Scientist: The target is a dienelactone hydrolase domain-containing protein from Chloroflexota.

Target sequence: MKSTKKSFIIQTDSHALEAEFSIPNNSNHTPCVILCSPSPKFGGDMQNTVLIQISSELNQLGIASLKFNYRGVGNSTGETSNGSGELQDTIEVIRFIESIQEIDGSRIGIAGYSFGAWMALDSSTKNQKVKSICSIACPQNKLSLFSTLEIIQPKLFIIGDKDHDFPLGQFQFLSKRFNNPKQTEIISGGDHFFRGQEKLVAQLTADFFNNTL

Starting minibinder: GQIILVLFPADDELRRRVIRRRERRGHELLKIIPVETDGGELWTVIIFRDPRNPNPRVRLILSDDIDLDD

This is the structural model for those sequences.
Amino acid sequence: MKSTKKSFIIQTDSHALEAEFSIPNNSNHTPCVILCSPSPKFGGDMQNTVLIQISSELNQLGIASLKFNYRGVGNSTGETSNGSGELQDTIEVIRFIESIQEIDGSRIGIAGYSFGAWMALDSSTKNQKVKSICSIACPQNKLSLFSTLEIIQPKLFIIGDKDHDFPLGQFQFLSKRFNNPKQTEIISGGDHFFRGQEKLVAQLTADFFNNTL
Amino acid sequence: GQIILVLFPADDELRRRVIRRRERRGHELLKIIPVETDGGELWTVIIFRDPRNPNPRVRLILSDDIDLDD
């Protein structure tokens, strides 16, 4: 399925955020997944390969996606912060997507990779409009912050078994502590970047949203 | 009435055309917001209201869609 990509600016209370909306052709009142980018401090932005692949797989399933750059990244205004500003940006992007008629506001999902997985989890605890959550290679210390909270949305957790920043046993321990509904996917041979396996991660992510939005 | 949000890279002739087309359709101009990105790009955000459409959701019109029929 082909899609149309539209670059634009989301004006928040204090910032203009660079965004790219990917809409499946012939779509009307569609579900949408917000894609949260990896760490700005390590060069992460909305052009991250995992996010690009997720956007492509979502569009093949008739699901729109929105990528955006946090404050201080790319053409977005402001300066990078330690997570608090980026969380506010993520919350405002959720509000924007919820508000527009082109999206079915009852079918909004959120996914994030690395730092973005933290943003996806954290913003979802603060916004009842998100219906489904995907966390990809979330930092261990950030995943642990949410593992005992009541999170009613369906959740998908993805990790590579060669991710040296997150030992597999600890990932299984923490992901098991989350309440249902939840799903865990372990990528055999997968490192923190999912090199050579970005499409597999994206297919698993898109299928999850197709089943839960 | 429904809020209509029109966003495009700044262009005075385009802005005048957008306002003319929306007002011809009975839409009320509420606000024009100039926005400058960090890279120095200038954008215009225009907010209209359609008093005849009760939809509480925002209608989004982007650059490529400005001339499309309602």

Colleague: All the structures and binding outcomes here are computed predictions rather than measurements.

Scientist: What does V58P, in a binder loop, do?

Colleague: It ranks far worse than the start. The backbone of V58 hydrogen-bonds with the backbone of the target's S99 and Q101, and the residue rests against S99 and I100. With proline, no reliable pose is predicted. Proline lacks an amide hydrogen and restricts the backbone, so it probably disrupts that pairing.

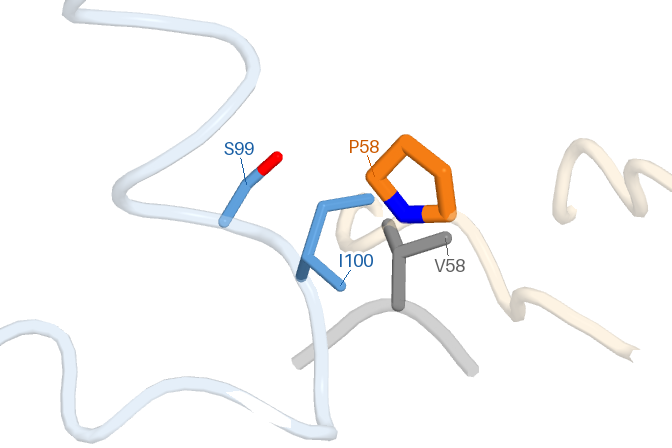
V58P beside target S99 and I100, with the old side chain gray, the new one orange and the target's residues blue. Each close-up shows one of several predicted models, with close polar atoms joined by dashes; the discussion ignores those that don't recur across predictions.

Scientist: And R57F, next door in that loop?

Colleague: It also scores far below the start. R57 hydrogen-bonds to the target backbone at E98, S99, I100 and I103, and lies against S99, I100 and Q101. A phenyl ring cannot replace arginine's hydrogen-bond donors, which may be why this variant's placement is uncertain.

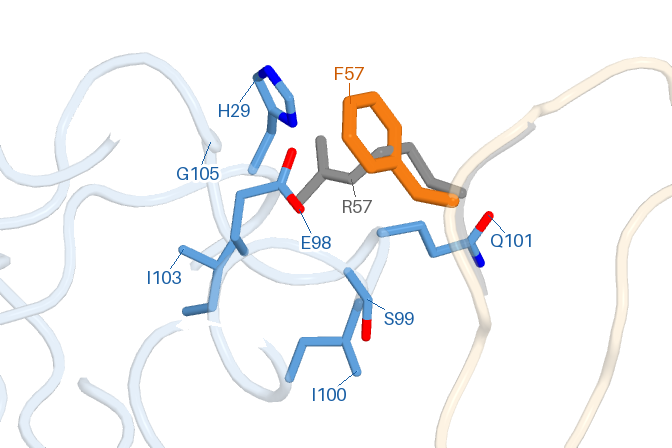
R57F laid onto the earlier design's pose, near target E98 to Q101 and I103.

Scientist: How does Q2Y, on the binder's first strand, fare?

Colleague: It ranks lower than the start. Q2 forms a hydrogen bond with the target's Q101, while the tyrosine variant has no dependable pose. Tyrosine can hydrogen-bond too, but its rigid ring may put the hydroxyl out of position.

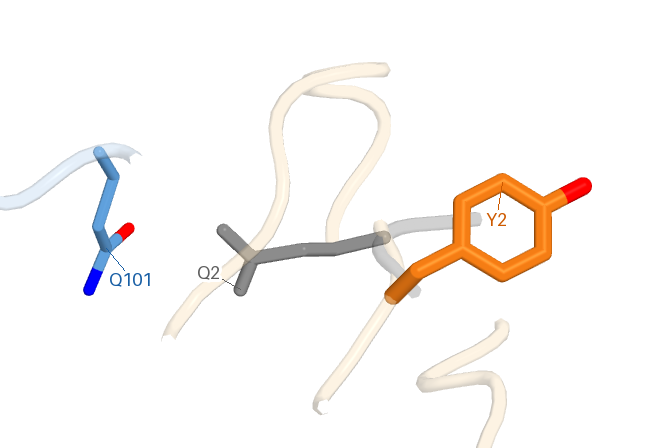
Q2Y overlaid on the earlier design's pose, with target Q101.

Scientist: What about Q2R?

Colleague: The calculation strongly disfavors it relative to the start, and leaves its contacts unresolved. Both replacements are larger than glutamine and lack its amide, so I infer that a modest, neutral amide suits the target's Q101.

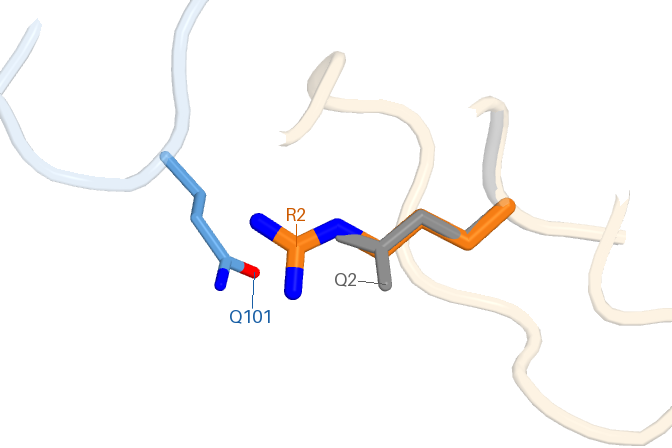
Q2R placed on the earlier design's pose, beside target Q101.

Scientist: How does R57H compare?

Colleague: It ranks worse than the start, and where it would sit is unclear. Histidine is polar, but shorter than arginine and usually neutral. It probably cannot span the target's backbone groups from E98 to I103, where a helix ends and exposed carbonyls tend to welcome a positive charge.

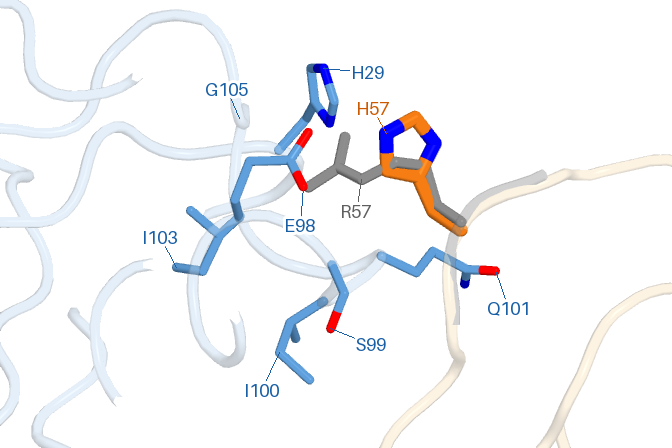
R57H with target E98 to Q101 and I103.

Scientist: What happens with D65E, in the binder's tail?

Colleague: It scores below the start. D65 makes a salt bridge with the target's K6. Glutamate keeps the charge and adds a methylene, so reach or flexibility may matter, but there is no trustworthy pose to show whether the bridge survives.

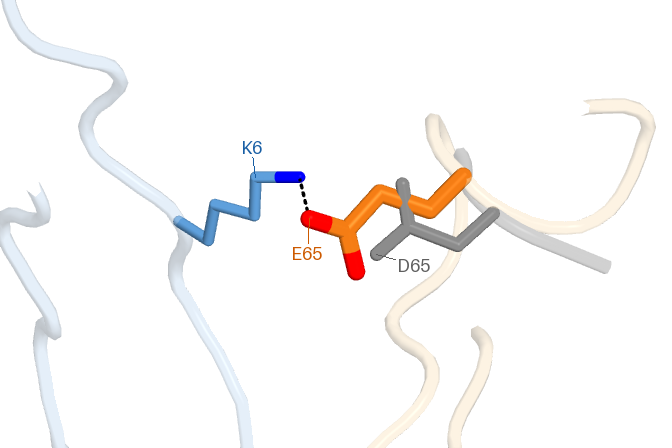
D65E beside target K6.

Scientist: And R57W?

Colleague: That variant ranks far lower than the start, with no settled placement. Tryptophan's broad, neutral ring is likely a poor substitute for the flexible, charged arm that arginine extends toward the target backbone.

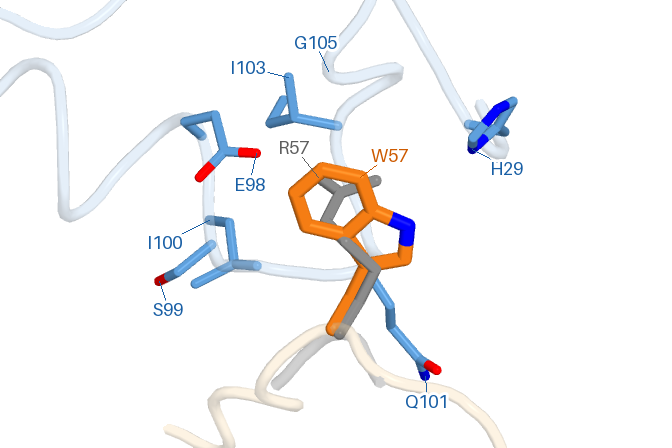
R57W superimposed on the earlier design's pose, near target E98 to Q101 and I103.

Scientist: What does N55Y do, in the same binder loop?

Colleague: It ranks far worse, so the start remains the best design so far. Like binder Q2, N55 hydrogen-bonds to the target's Q101. The tyrosine variant cannot be positioned reliably, but the result again suggests that a compact amide fits here better than a ring.

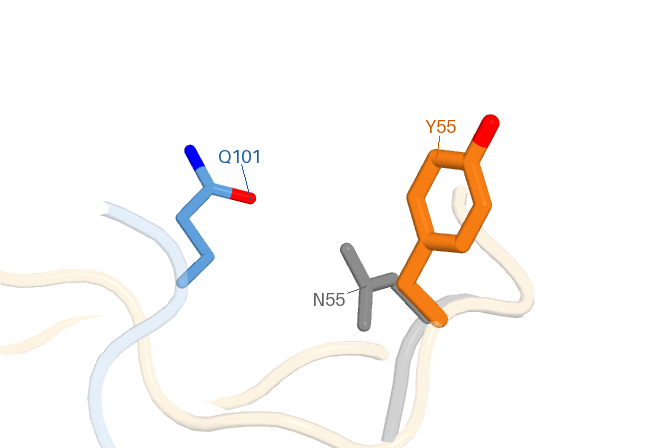
N55Y laid onto the earlier design's pose, with target Q101.

Scientist: How about L7V, on the first strand?

Colleague: It ranks far better than the start and becomes the best design so far. Leucine and valine both only graze the target's F8 and I9, so direct contact doesn't explain the gain. The changes lie elsewhere: binder V35 takes over from binder T37 against target I9, and binder D38 gains contact with target S76 and T77. Valine is smaller and well suited to strands, so it may let the binder's sheet settle more comfortably against the target.

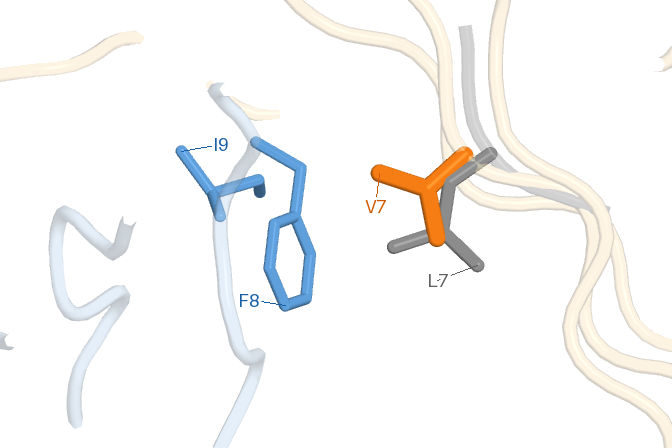
L7V near target F8 and I9.

Scientist: With valine carried forward, what does V7F do?

Colleague: It scores far below the L7V design. Valine merely brushes the target's F8 and I9, yet that need not mean there is room to fill. Phenylalanine yields no convincing pose, perhaps because its ring crowds neighboring side chains.

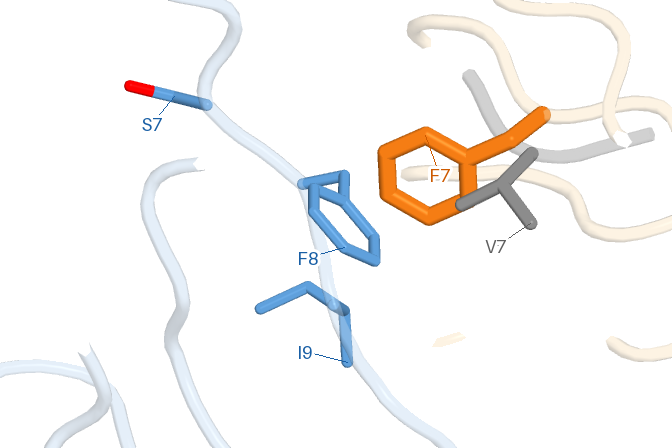
V7F with target S7, F8 and I9.

Scientist: And D38R, in the loop after the binder's second strand?

Colleague: It ranks higher, making L7V/D38R the best design so far. D38 pairs its backbone with that of the target's N75 and touches S76 and T77. Arginine keeps the pairing, lies along target G72, N75 and S76, and adds hydrogen bonds to the backbone of G72 and G74. Binder T37 also gains a hydrogen bond to target N75. Glycine-rich loops leave their carbonyls accessible, which plausibly suits a long donor better than a short acid.

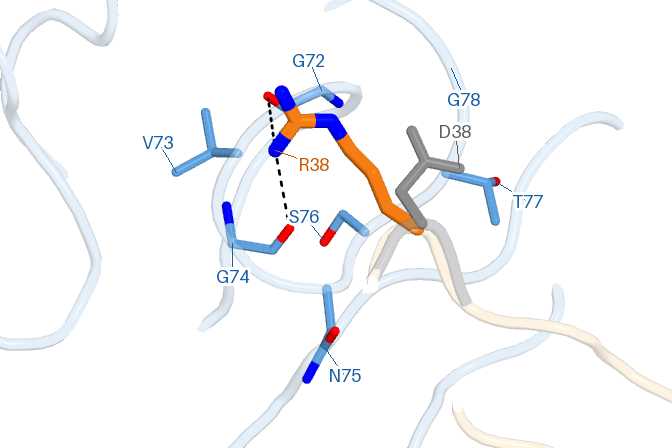
D38R beside the target loop from G72 to G78.

Scientist: What does V7L do on that background?

Colleague: It ranks worse than L7V/D38R, so valine stays. Contact with the target's F8 and I9 is marginal either way. Valine is thus preferred to leucine with either residue at binder position 38, possibly through packing within the binder.

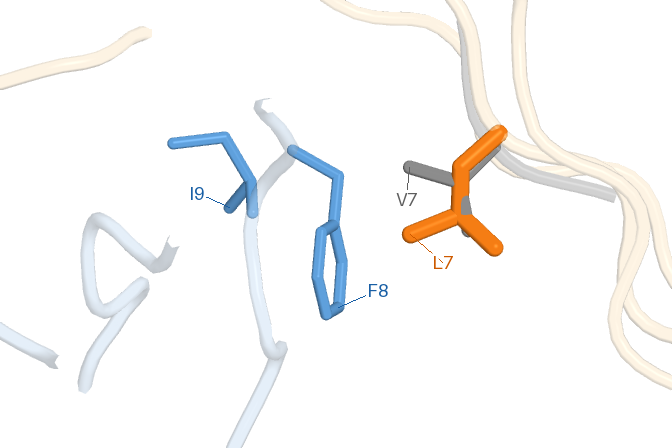
V7L near target F8 and I9.

Scientist: How does V58L fare?

Colleague: It scores about level with the best design so far and isn't carried forward. Leucine retains the backbone pairing with target S99 and Q101 and the contact with S99 and I100. Binder R57 loses its hydrogen bond to the backbone of target S99, at no evident overall cost.

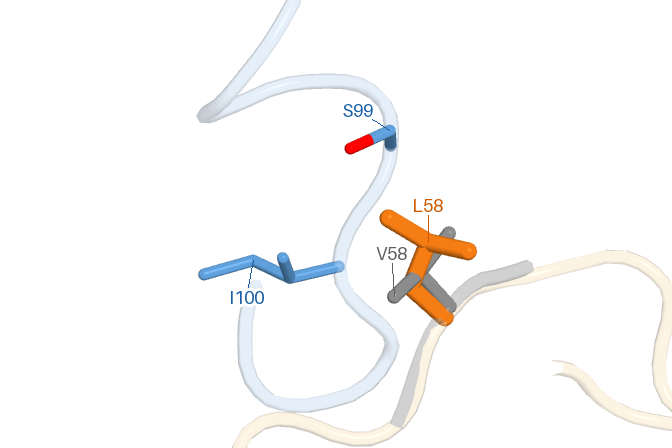
V58L with target S99 and I100.

Scientist: What about L5F, on the first strand?

Colleague: The calculation disfavors it against L7V/D38R. L5 only just reaches the target's F96, and phenylalanine keeps no consistent contact with the target at all. The larger ring may disturb the binder's own packing, though the contacts don't establish a cause.

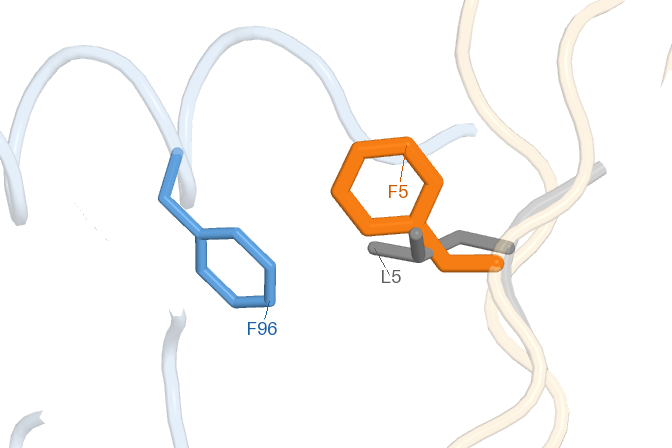
L5F with target F96.

Scientist: And R38L?

Colleague: It ranks lower than the best design so far. Leucine preserves the backbone pairing with target N75 and still touches G72 and N75, but loses the contact with S76 and the hydrogen bonds to G72 and G74. That suggests arginine's polar tip contributes something a hydrocarbon cannot.

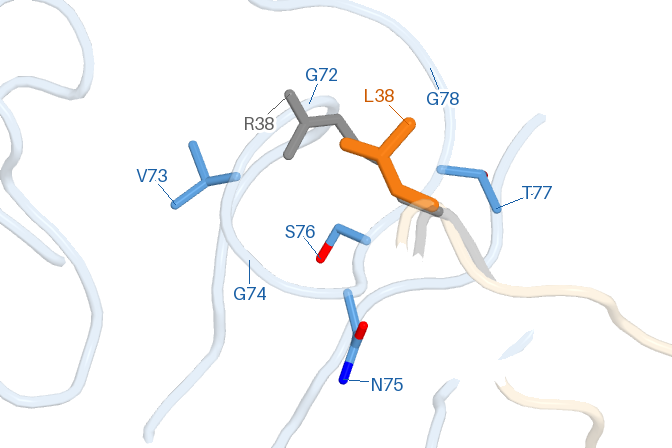
R38L beside target G72 to G78.

Scientist: What happens with L60E, on the binder's fourth strand?

Colleague: It scores far below L7V/D38R. In that design, L60 nestles against the target's F21, F96 and I100, while its backbone hydrogen-bonds to target E102. The glutamate variant has no clear binding position, probably because burying a charge on this hydrophobic patch is costly.

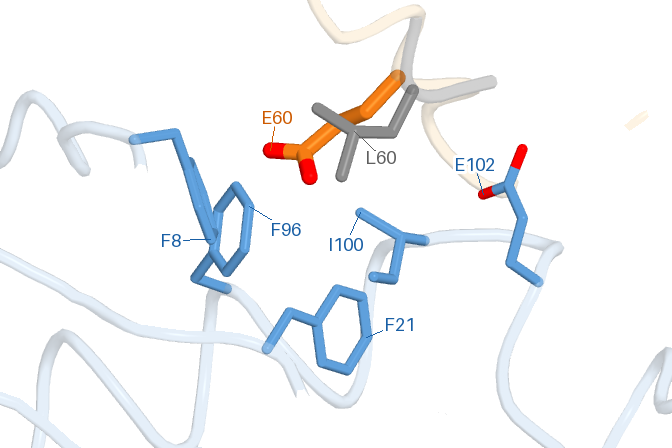
L60E overlaid on the earlier design's pose, with target F8, F21, F96, I100 and E102.

Scientist: How does V58I compare?

Colleague: It ranks about the same as the best design so far, which keeps its valine. Isoleucine makes the same backbone bonds to target S99 and Q101 and rests on S99 and I100. Taken with leucine and proline, this suggests the backbone matters more here than the exact aliphatic shape.

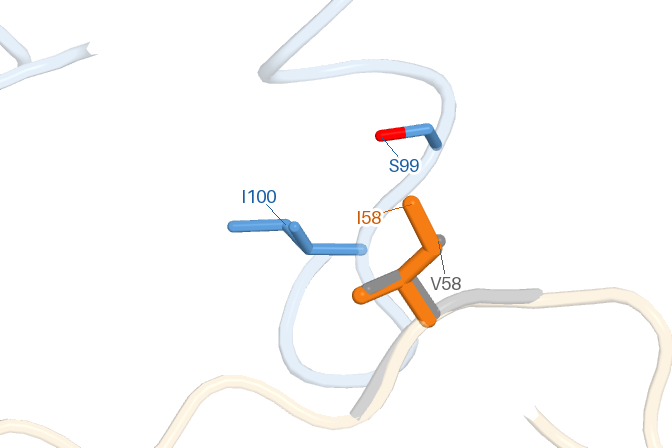
V58I beside target S99 and I100.

Scientist: What does R57I do?

Colleague: It ranks far worse than L7V/D38R, and its pose is uncertain. Isoleucine's short, nonpolar side chain cannot reproduce arginine's hydrogen bonds to the target backbone. Phenylalanine, histidine and tryptophan fall short too, so reach, charge and hydrogen bonding probably act together.

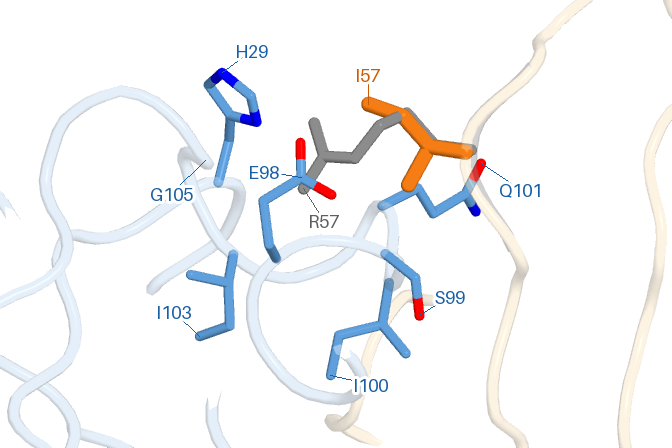
R57I laid onto the earlier design's pose, near target E98 to Q101 and I103.

Scientist: Which design is best overall?

Colleague: L7V/D38R, which ranks far better than the start and has a confidently predicted interface.

Its sequence: GQIILVVFPADDELRRRVIRRRERRGHELLKIIPVETRGGELWTVIIFRDPRNPNPRVRLILSDDIDLDD

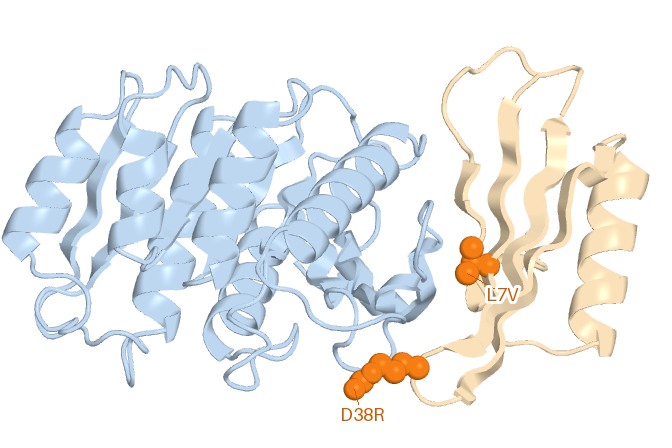
The whole final complex, with the target pale blue, the binder pale orange and the side chains changed by L7V/D38R as orange spheres.

Scientist: So what does this target want from a binder?

Colleague: The predictions favor hydrogen bonds to its exposed backbone. Arginine at binder position 57 serves the target's helix end and loop around E98 to I103, and arginine at binder position 38 serves its G72 to S76 loop. Binder position 58 needs a backbone free to pair, with valine, leucine and isoleucine about equal.

They also favor leucine at binder position 60, against target F21, F96 and I100. The binder's amides Q2 and N55 are preferred beside target Q101, and its D65 beside target K6. Binder V35, W43 and L62 cover the target strand around F8 and I9, though no variant tests them.

On the binder's first strand, valine is favored at 7 and leucine at 5, despite scant contact with the target. The predictions argue against extra bulk at either, proline at 58, an acid at 60, trading either arginine for a ring or a nonpolar chain, and enlarging the polar residues at 2, 55 and 65.